User: Which surface of the target, an ASCH domain-containing protein, does this 80-residue minibinder cover?

Target: MSNAHVGPIVFADATARAQLENHGEVVTFRASERTTGDTWWRTSRTGPKEGDCRVEHIDAVDPTDTGALESYRKLSGFASVDDWQAAIRELNGEMDTAHLYRVVTDSTNGSD

Starting binder: NEFEEYGYEHMSPFERRFERFGNRFFRRFSRLYRRGRMSLREIRREFRRELRRAFPGNEEAEEQKDDYFDDFKQELIFGQ

The two are predicted to dock like this:
Amino acid sequence: MSNAHVGPIVFADATARAQLENHGEVVTFRASERTTGDTWWRTSRTGPKEGDCRVEHIDAVDPTDTGALESYRKLSGFASVDDWQAAIRELNGEMDTAHLYRVVTDSTNGSD
Amino acid sequence: NEFEEYGYEHMSPFERRFERFGNRFFRRFSRLYRRGRMSLREIRREFRRELRRAFPGNEEAEEQKDDYFDDFKQELIFGQ
Repeated sequence: MSNAHVGPIVFADATARAQLENHGEVVTFRASERTTGDTWWRTSRTGPKEGDCRVEHIDAVDPTDTGALESYRKLSGFASVDDWQAAIRELNGEMDTAHLYRVVTDSTNGSD
Repeated sequence: NEFEEYGYEHMSPFERRFERFGNRFFRRFSRLYRRGRMSLREIRREFRRELRRAFPGNEEAEEQKDDYFDDFKQELIFGQ
């Protein structure tokens, strides 16, 4: 089983990062499949650990399919599917498949 | 001065080595990208080549390579 070697995940995208920080959960997109399981996250690869998290693959969608993205938009942190699609296209200019991952922090029920 | 502690003490020896490799790669190739000297496709090809040299036959590194490169792109594009 390969769960032991999940590398850290970077949330340089302020929109997705804010969703993760504020709600403890985000759906984020990546151009390629990535490892899943328990790991940690940071805002940059040269920055400190921000916290522990878990990464789960939940879907692979056509990023031009607005209906498919609308199903996940609330958890993406984006205010509209158009904004989310712009971010996906900026990173995936060659491929039309977005891999969607649910990332959950270890943050407790501290609701401050 | 470039070598800062970034909370790596909880990492395995592989994770530390991979992170140091990735940080050196990012510093070198982000400059080439920003100066228009290399495309992301060319940088991805160089990444895979250098990864195989640094971690030959390493299954952990092969599993992490796409994770790293997706995060590399995020940092390069959104990290301004």

Reply: Mostly loops. The binder's third helix runs along target residues His5 to Asp13 and Arg30 to Thr35, ending near Glu90 and Leu91. An early binder loop and the first helix meet the target stretch from Trp40 to Gly47. All structures and binding effects here are computed, not measured.

User: What does D67Y do, in the third helix?

Reply: Predicted binding stays about the same. Binder Asp67 forms a salt bridge with target Arg34 and hydrogen bonds with Thr35, whereas tyrosine only rests against Arg34. New contacts from binder Gln74 to target Val10 and Ala12 may compensate. The mutation is not kept.

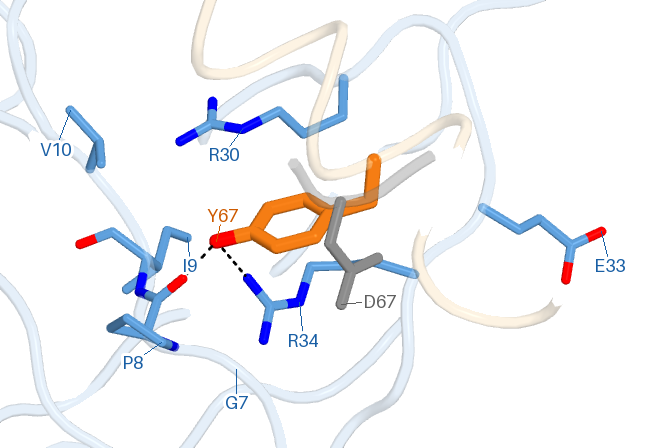
D67Y near target Arg30 and Arg34, with the old side chain gray, the new one orange and target residues blue. Dashes in these pictures mark polar contacts in a single prediction; the description keeps to bonds found in a majority of the models.

User: And D67Y together with D70N?

Reply: This pair is predicted to impair binding. Binder Asp70 lies against target Arg30 and hydrogen bonds to the Ser32 backbone, but the mutant cannot be placed reliably. Since D67Y alone changes little, D70N appears harmful, at least alongside the tyrosine.

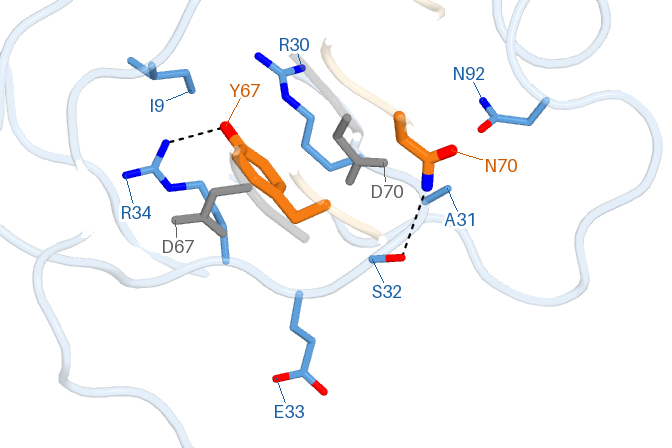
D67Y and D70N near target Arg30, Ser32 and Arg34.

User: How about E63N with F78E, both in the third helix?

Reply: They are expected to hurt. Binder Glu63 only grazes the target, while binder Phe78 nestles against target Ala12, Asp13 and Leu91. The mutant's pose is uncertain. Target Asp13 and Glu90 might repel a glutamate at 78, though neither mutation is tested alone.

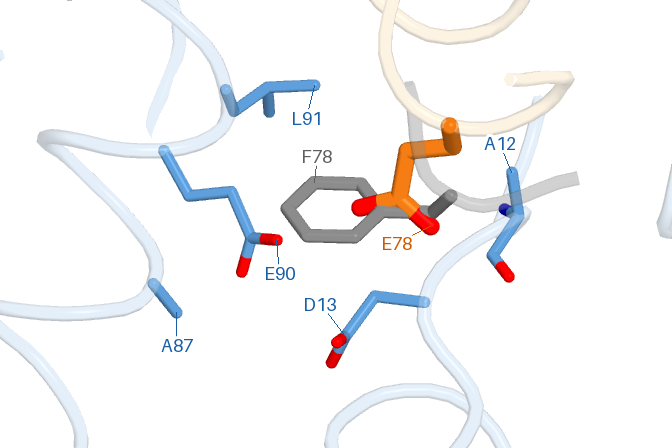
F78E near target Asp13, Glu90 and Leu91.

User: What happens with D71W?

Reply: It is predicted to impair binding. Binder Asp71, in the third helix, forms salt bridges with target Arg30 and Arg34 and a hydrogen bond to the Val10 backbone. No dependable pose emerges with tryptophan, probably because a bulky neutral ring cannot replace a small acid between arginines.

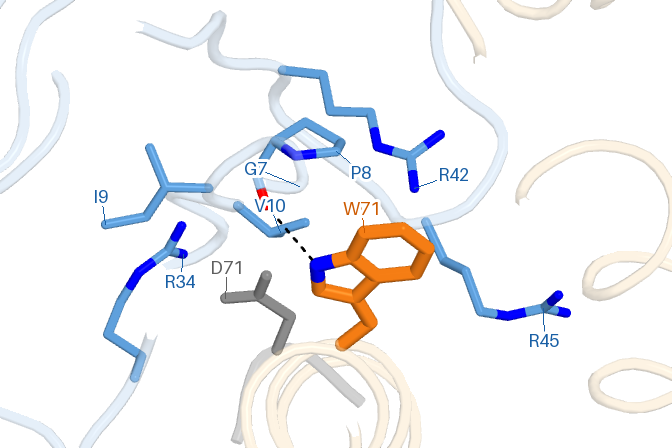
D71W near target Val10, Arg34 and Arg45.

User: And next door, D70Y?

Reply: Little change in binding is expected. Tyrosine gives up the hydrogen bond to target Ser32, stays against Arg30 and reaches Leu91. Binder Gln74 gains contacts while Asp67 and Asp71 lose some, so the effects may cancel. The starting binder remains the best design so far.

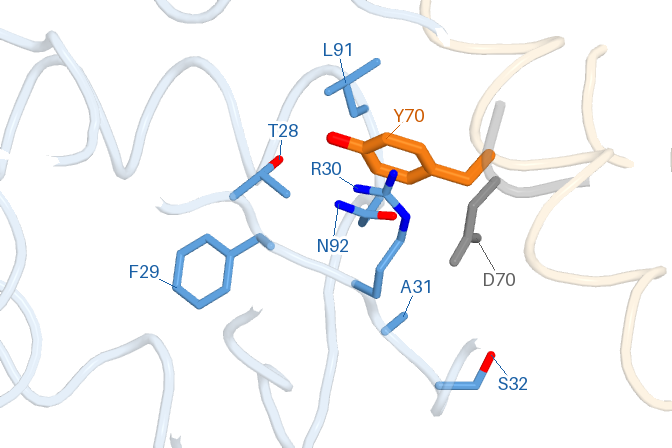
D70Y near target Arg30, Ser32 and Leu91.

User: What about N23D, in the first helix, with F78Y?

Reply: The combination is expected to hurt. Binder Asn23 only brushes target Arg45 and Thr46, and tyrosine adds a hydroxyl to the ring lying against target Ala12 and Leu91. Without a trustworthy pose, neither mutation can be singled out.

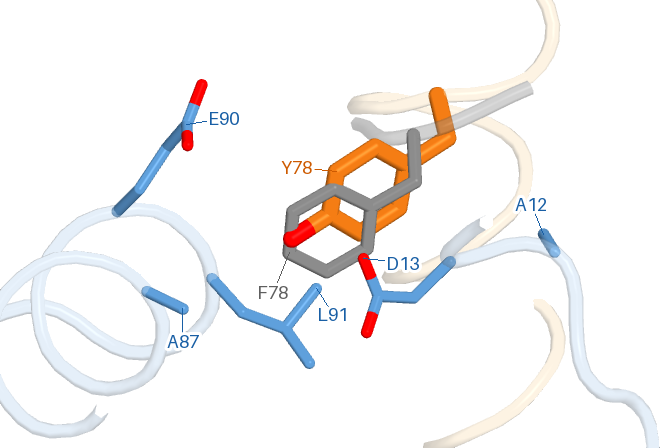
F78Y near target Ala12, Asp13 and Leu91.

User: What does F78N do alone?

Reply: Asparagine is predicted to impair binding, and the mutant's placement is unclear. This short, neutral side chain probably loses the ring's contact with target Ala12, Asp13 and Leu91 and offers little in return.

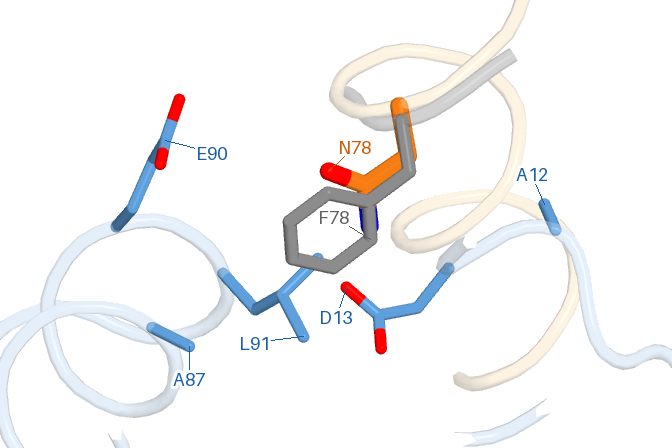
F78N beside target Ala12, Asp13 and Leu91.

User: And Q74V, one turn earlier?

Reply: That is expected to hurt. Binder Gln74 hydrogen bonds to the backbone of target Ala12 and leans on Arg30. Valine is shorter and its side chain cannot hydrogen bond, which may explain why the mutant has no convincing pose.

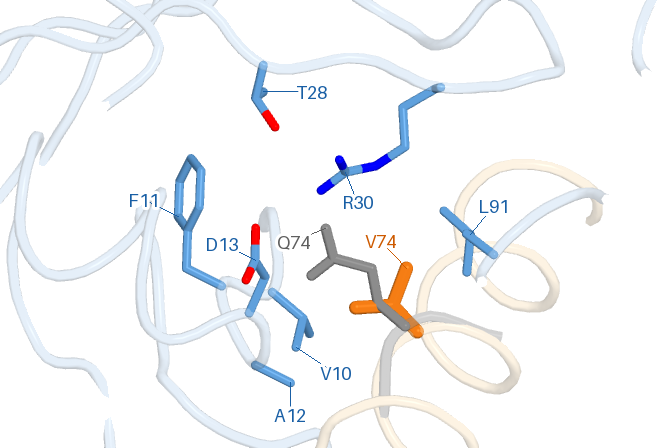
Q74V near target Val10, Ala12 and Arg30.

User: How does M11F fare, in the early loop?

Reply: It leaves predicted binding essentially unchanged. Methionine and phenylalanine both sit against target Trp40, suggesting that either hydrophobic side chain serves. Methionine stays.

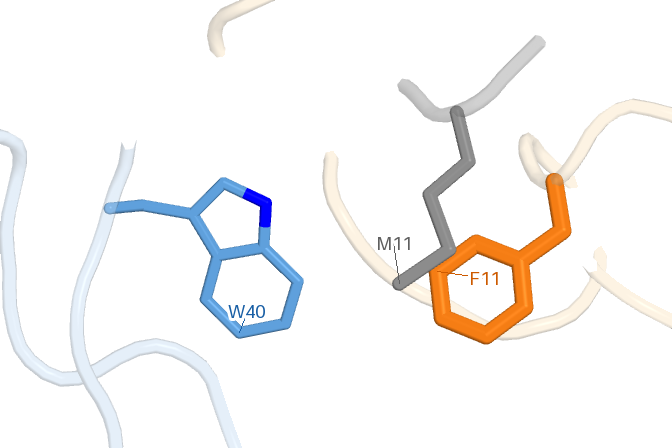
M11F beside target Trp40.

User: What about R41H, in the second helix?

Reply: No real effect on binding is predicted, and it is not kept. Neither arginine nor histidine makes lasting contact with the target.

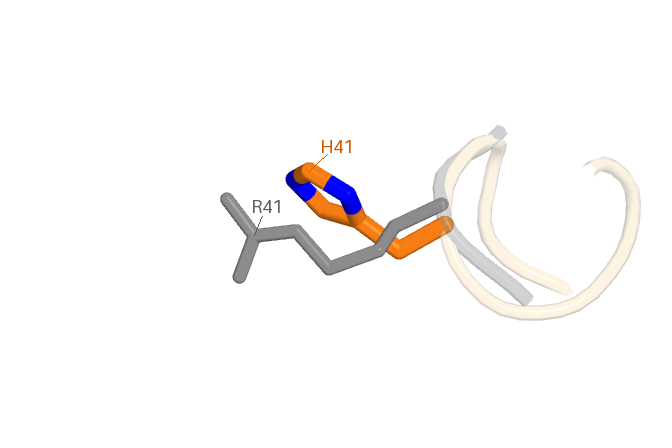
R41H, with the old binder laid onto the new pose and no target residue close enough to draw.

User: And Y8M, in the early loop?

Reply: It is expected neither to help nor to hurt. Neither side chain engages the target consistently, and binder Tyr8 stays.

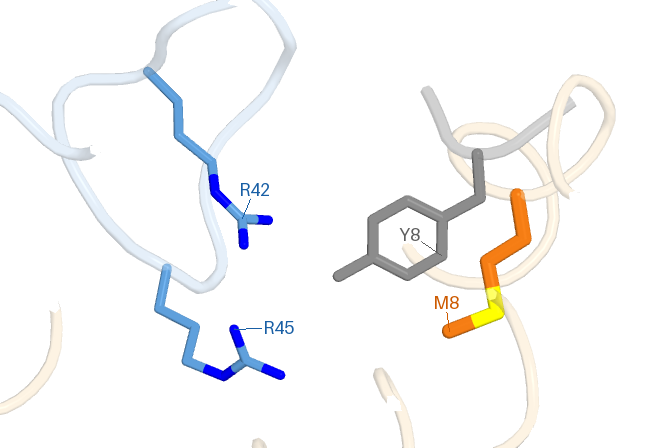
Y8M with target Arg42 and Arg45.

User: What does E75V do, in the third helix?

Reply: This mutation is predicted to impair binding. Binder Glu75 touches target Ser44 and hydrogen bonds to the Arg45 backbone. The mutant has no reliable pose, plausibly because valine lacks both the reach and the acceptor atoms for that bond.

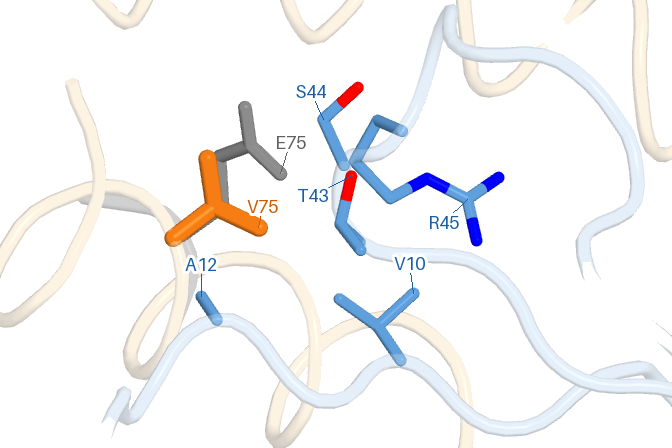
E75V near target Ser44 and Arg45.

User: How about E19K, in the first helix, with D71F?

Reply: Together they are expected to hurt badly. Binder Glu19 pairs with target Arg42, and binder Asp71 with target Arg30 and Arg34. The mutant's contacts are uncertain, but reversing one charge and removing another probably suits this arginine-rich surface poorly. Their separate shares are unknown.

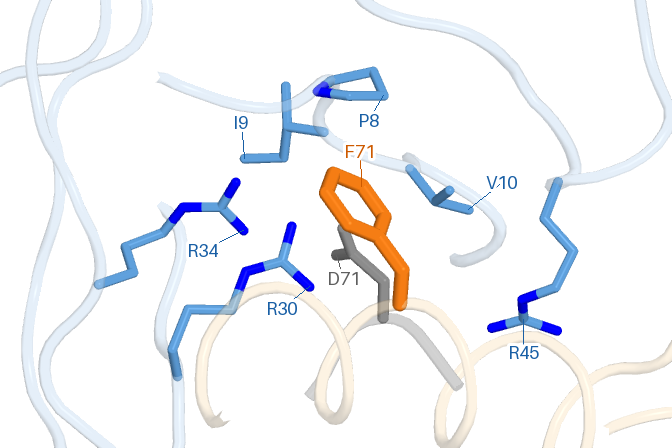
D71F, with the mutant laid onto the earlier design's pose, near target Arg30, Arg34 and Arg45.

User: And F72W, in the third helix?

Reply: Predicted binding holds about level. Binder Phe72 has no persistent target contact, while the larger tryptophan reaches target Arg45. That brings no evident benefit, so the starting binder is still the best design so far.

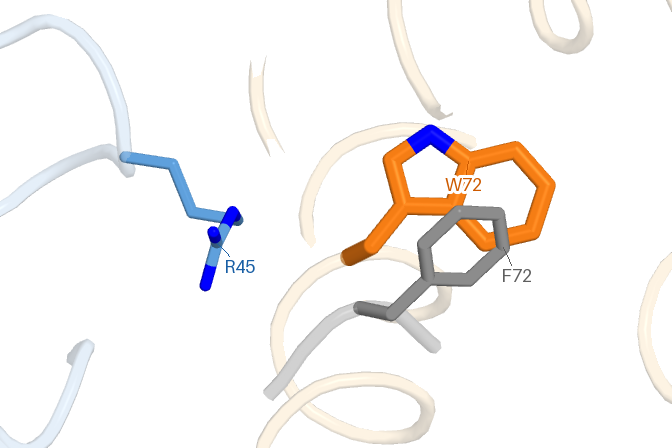
F72W beside target Arg45.

User: What happens with Y6F and F78I?

Reply: They are predicted to impair binding, leaving the pose unresolved. Binder Tyr6, in the early loop, lies against target Gly47 and loses only its hydroxyl. Isoleucine may fit against target Ala12 and Leu91 less well than the ring, but either mutation could be responsible.

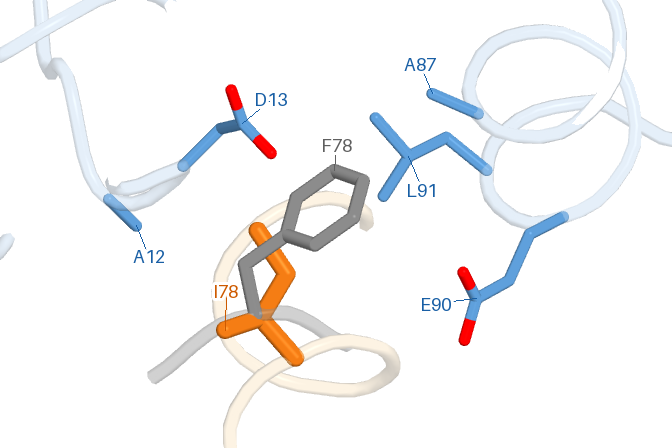
F78I near target Ala12, Asp13 and Leu91.

User: What about E15Q, in the first helix?

Reply: It is predicted to improve binding, and this mutant becomes the best design so far. Binder Glu15 only skims target Val6, and glutamine only skims Pro8, while binder Asp71 loses its salt bridge to target Arg34. These contacts do not explain the gain.

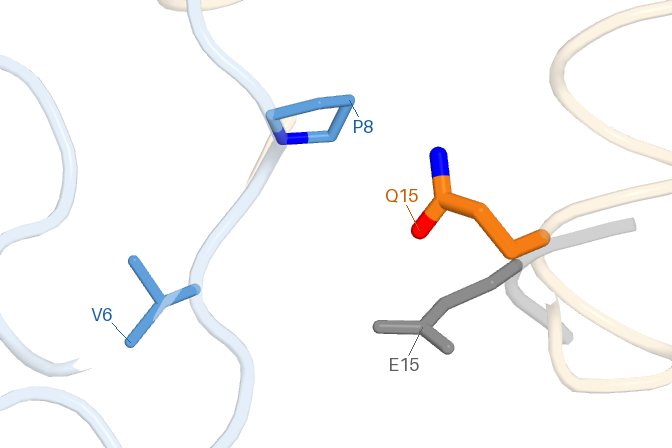
E15Q near target Val6 and Pro8.

User: On that design, what does F78R do?

Reply: Arginine is predicted to improve binding greatly, and it is carried forward with E15Q. Binder Phe78 here touches target Ala12, Asp13, Ala87 and Leu91. Arginine keeps all but Ala12 and adds salt bridges to Asp13 and Glu90. Its long stem probably stands in for the ring while its charged tip pairs with the acids, a combination that glutamate, tyrosine, asparagine and isoleucine lack. Elsewhere, binder Asn23, Asp70 and Asp71 gain contacts with target Thr46, Ser32 and Arg30, respectively.

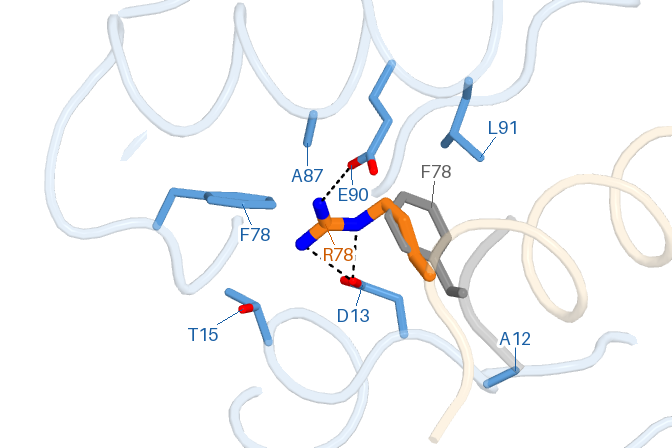
F78R near target Asp13, Ala87, Glu90 and Leu91.

User: And E19F with D67E?

Reply: The pair is expected to help, and both join the best design so far. Binder position 19 trades salt bridges with target Arg42 and Arg45 for a ring against Pro8, a common nonpolar pairing. Binder Glu67 preserves aspartate's bonds to target Arg34 and Thr35. The binder's early loop gains contacts with target Arg42 and Thr46, while its third helix loses some with target His5, Gly7 and Val10. Neither mutation can be credited alone.

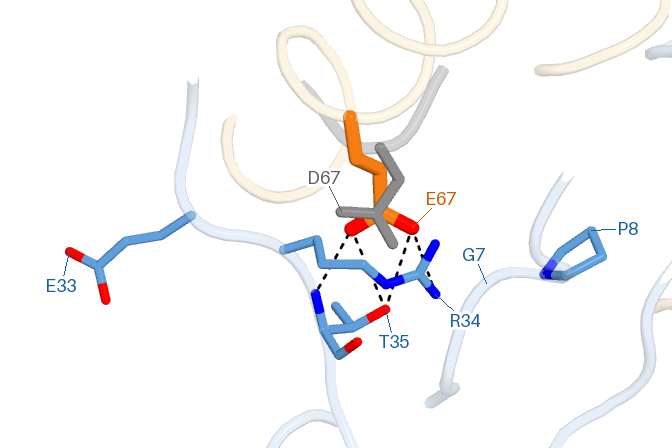
D67E near target Arg34 and Thr35.

User: How about F26K with K73F?

Reply: They are predicted to impair binding severely and are not kept. Binder Phe26, in the first helix, hardly reaches target Arg45, while binder Lys73, in the third, hydrogen bonds to target Asn92. The mutant cannot be positioned with confidence. Losing that bond, adding positive charge near Arg45 or disturbing the binder's own fold could each contribute.

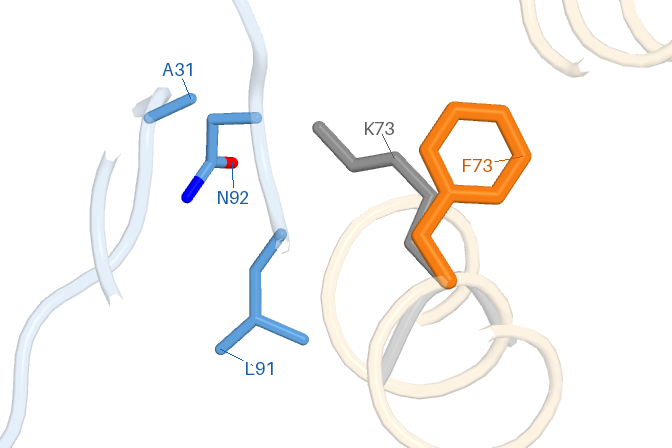
K73F near target Ala31, Leu91 and Asn92.

User: Which design is best overall, and what does this target want?

Reply: The best carries E15Q, E19F, D67E and F78R, and is predicted to bind far better than the starting binder.

Final binder: NEFEEYGYEHMSPFQRRFFRFGNRFFRRFSRLYRRGRMSLREIRREFRRELRRAFPGNEEAEEQKDEYFDDFKQELIRGQ

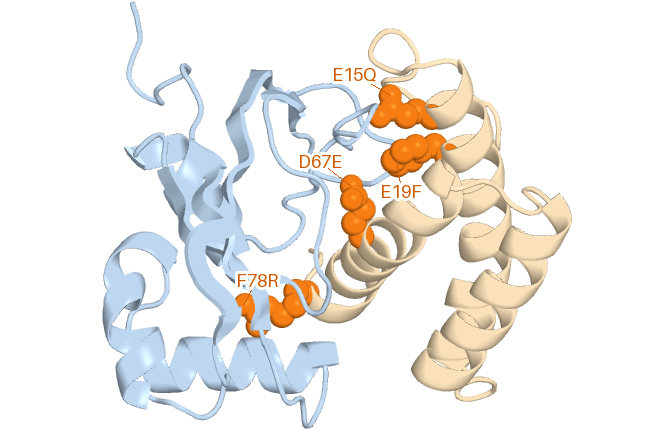
The final complex, with the target pale blue, the binder pale orange and side chains that differ from the start as orange spheres.

The predictions favor a largely polar third helix that matches the target's charges. Binder positions 67 and 71 suit acids facing target Arg34 and Arg30, though 67 tolerates tyrosine. Binder Gln74 and Glu75 supply long side chains that hydrogen bond to the target's backbone. Binder position 78 gives the clearest gain, with an arginine that lies against target Leu91 and pairs with Asp13 and Glu90.

Outside that helix, the favored binder has a hydrophobic residue at 11 against target Trp40, a neutral glutamine at 15 and, tested only alongside D67E, phenylalanine at 19 against target Pro8.

The predictions argue against a bulky aromatic at binder position 71, valine at 74 or 75, and asparagine at 78. Evidence from paired mutations also cautions against glutamate, tyrosine or isoleucine at 78, D70N with D67Y, and F26K with K73F.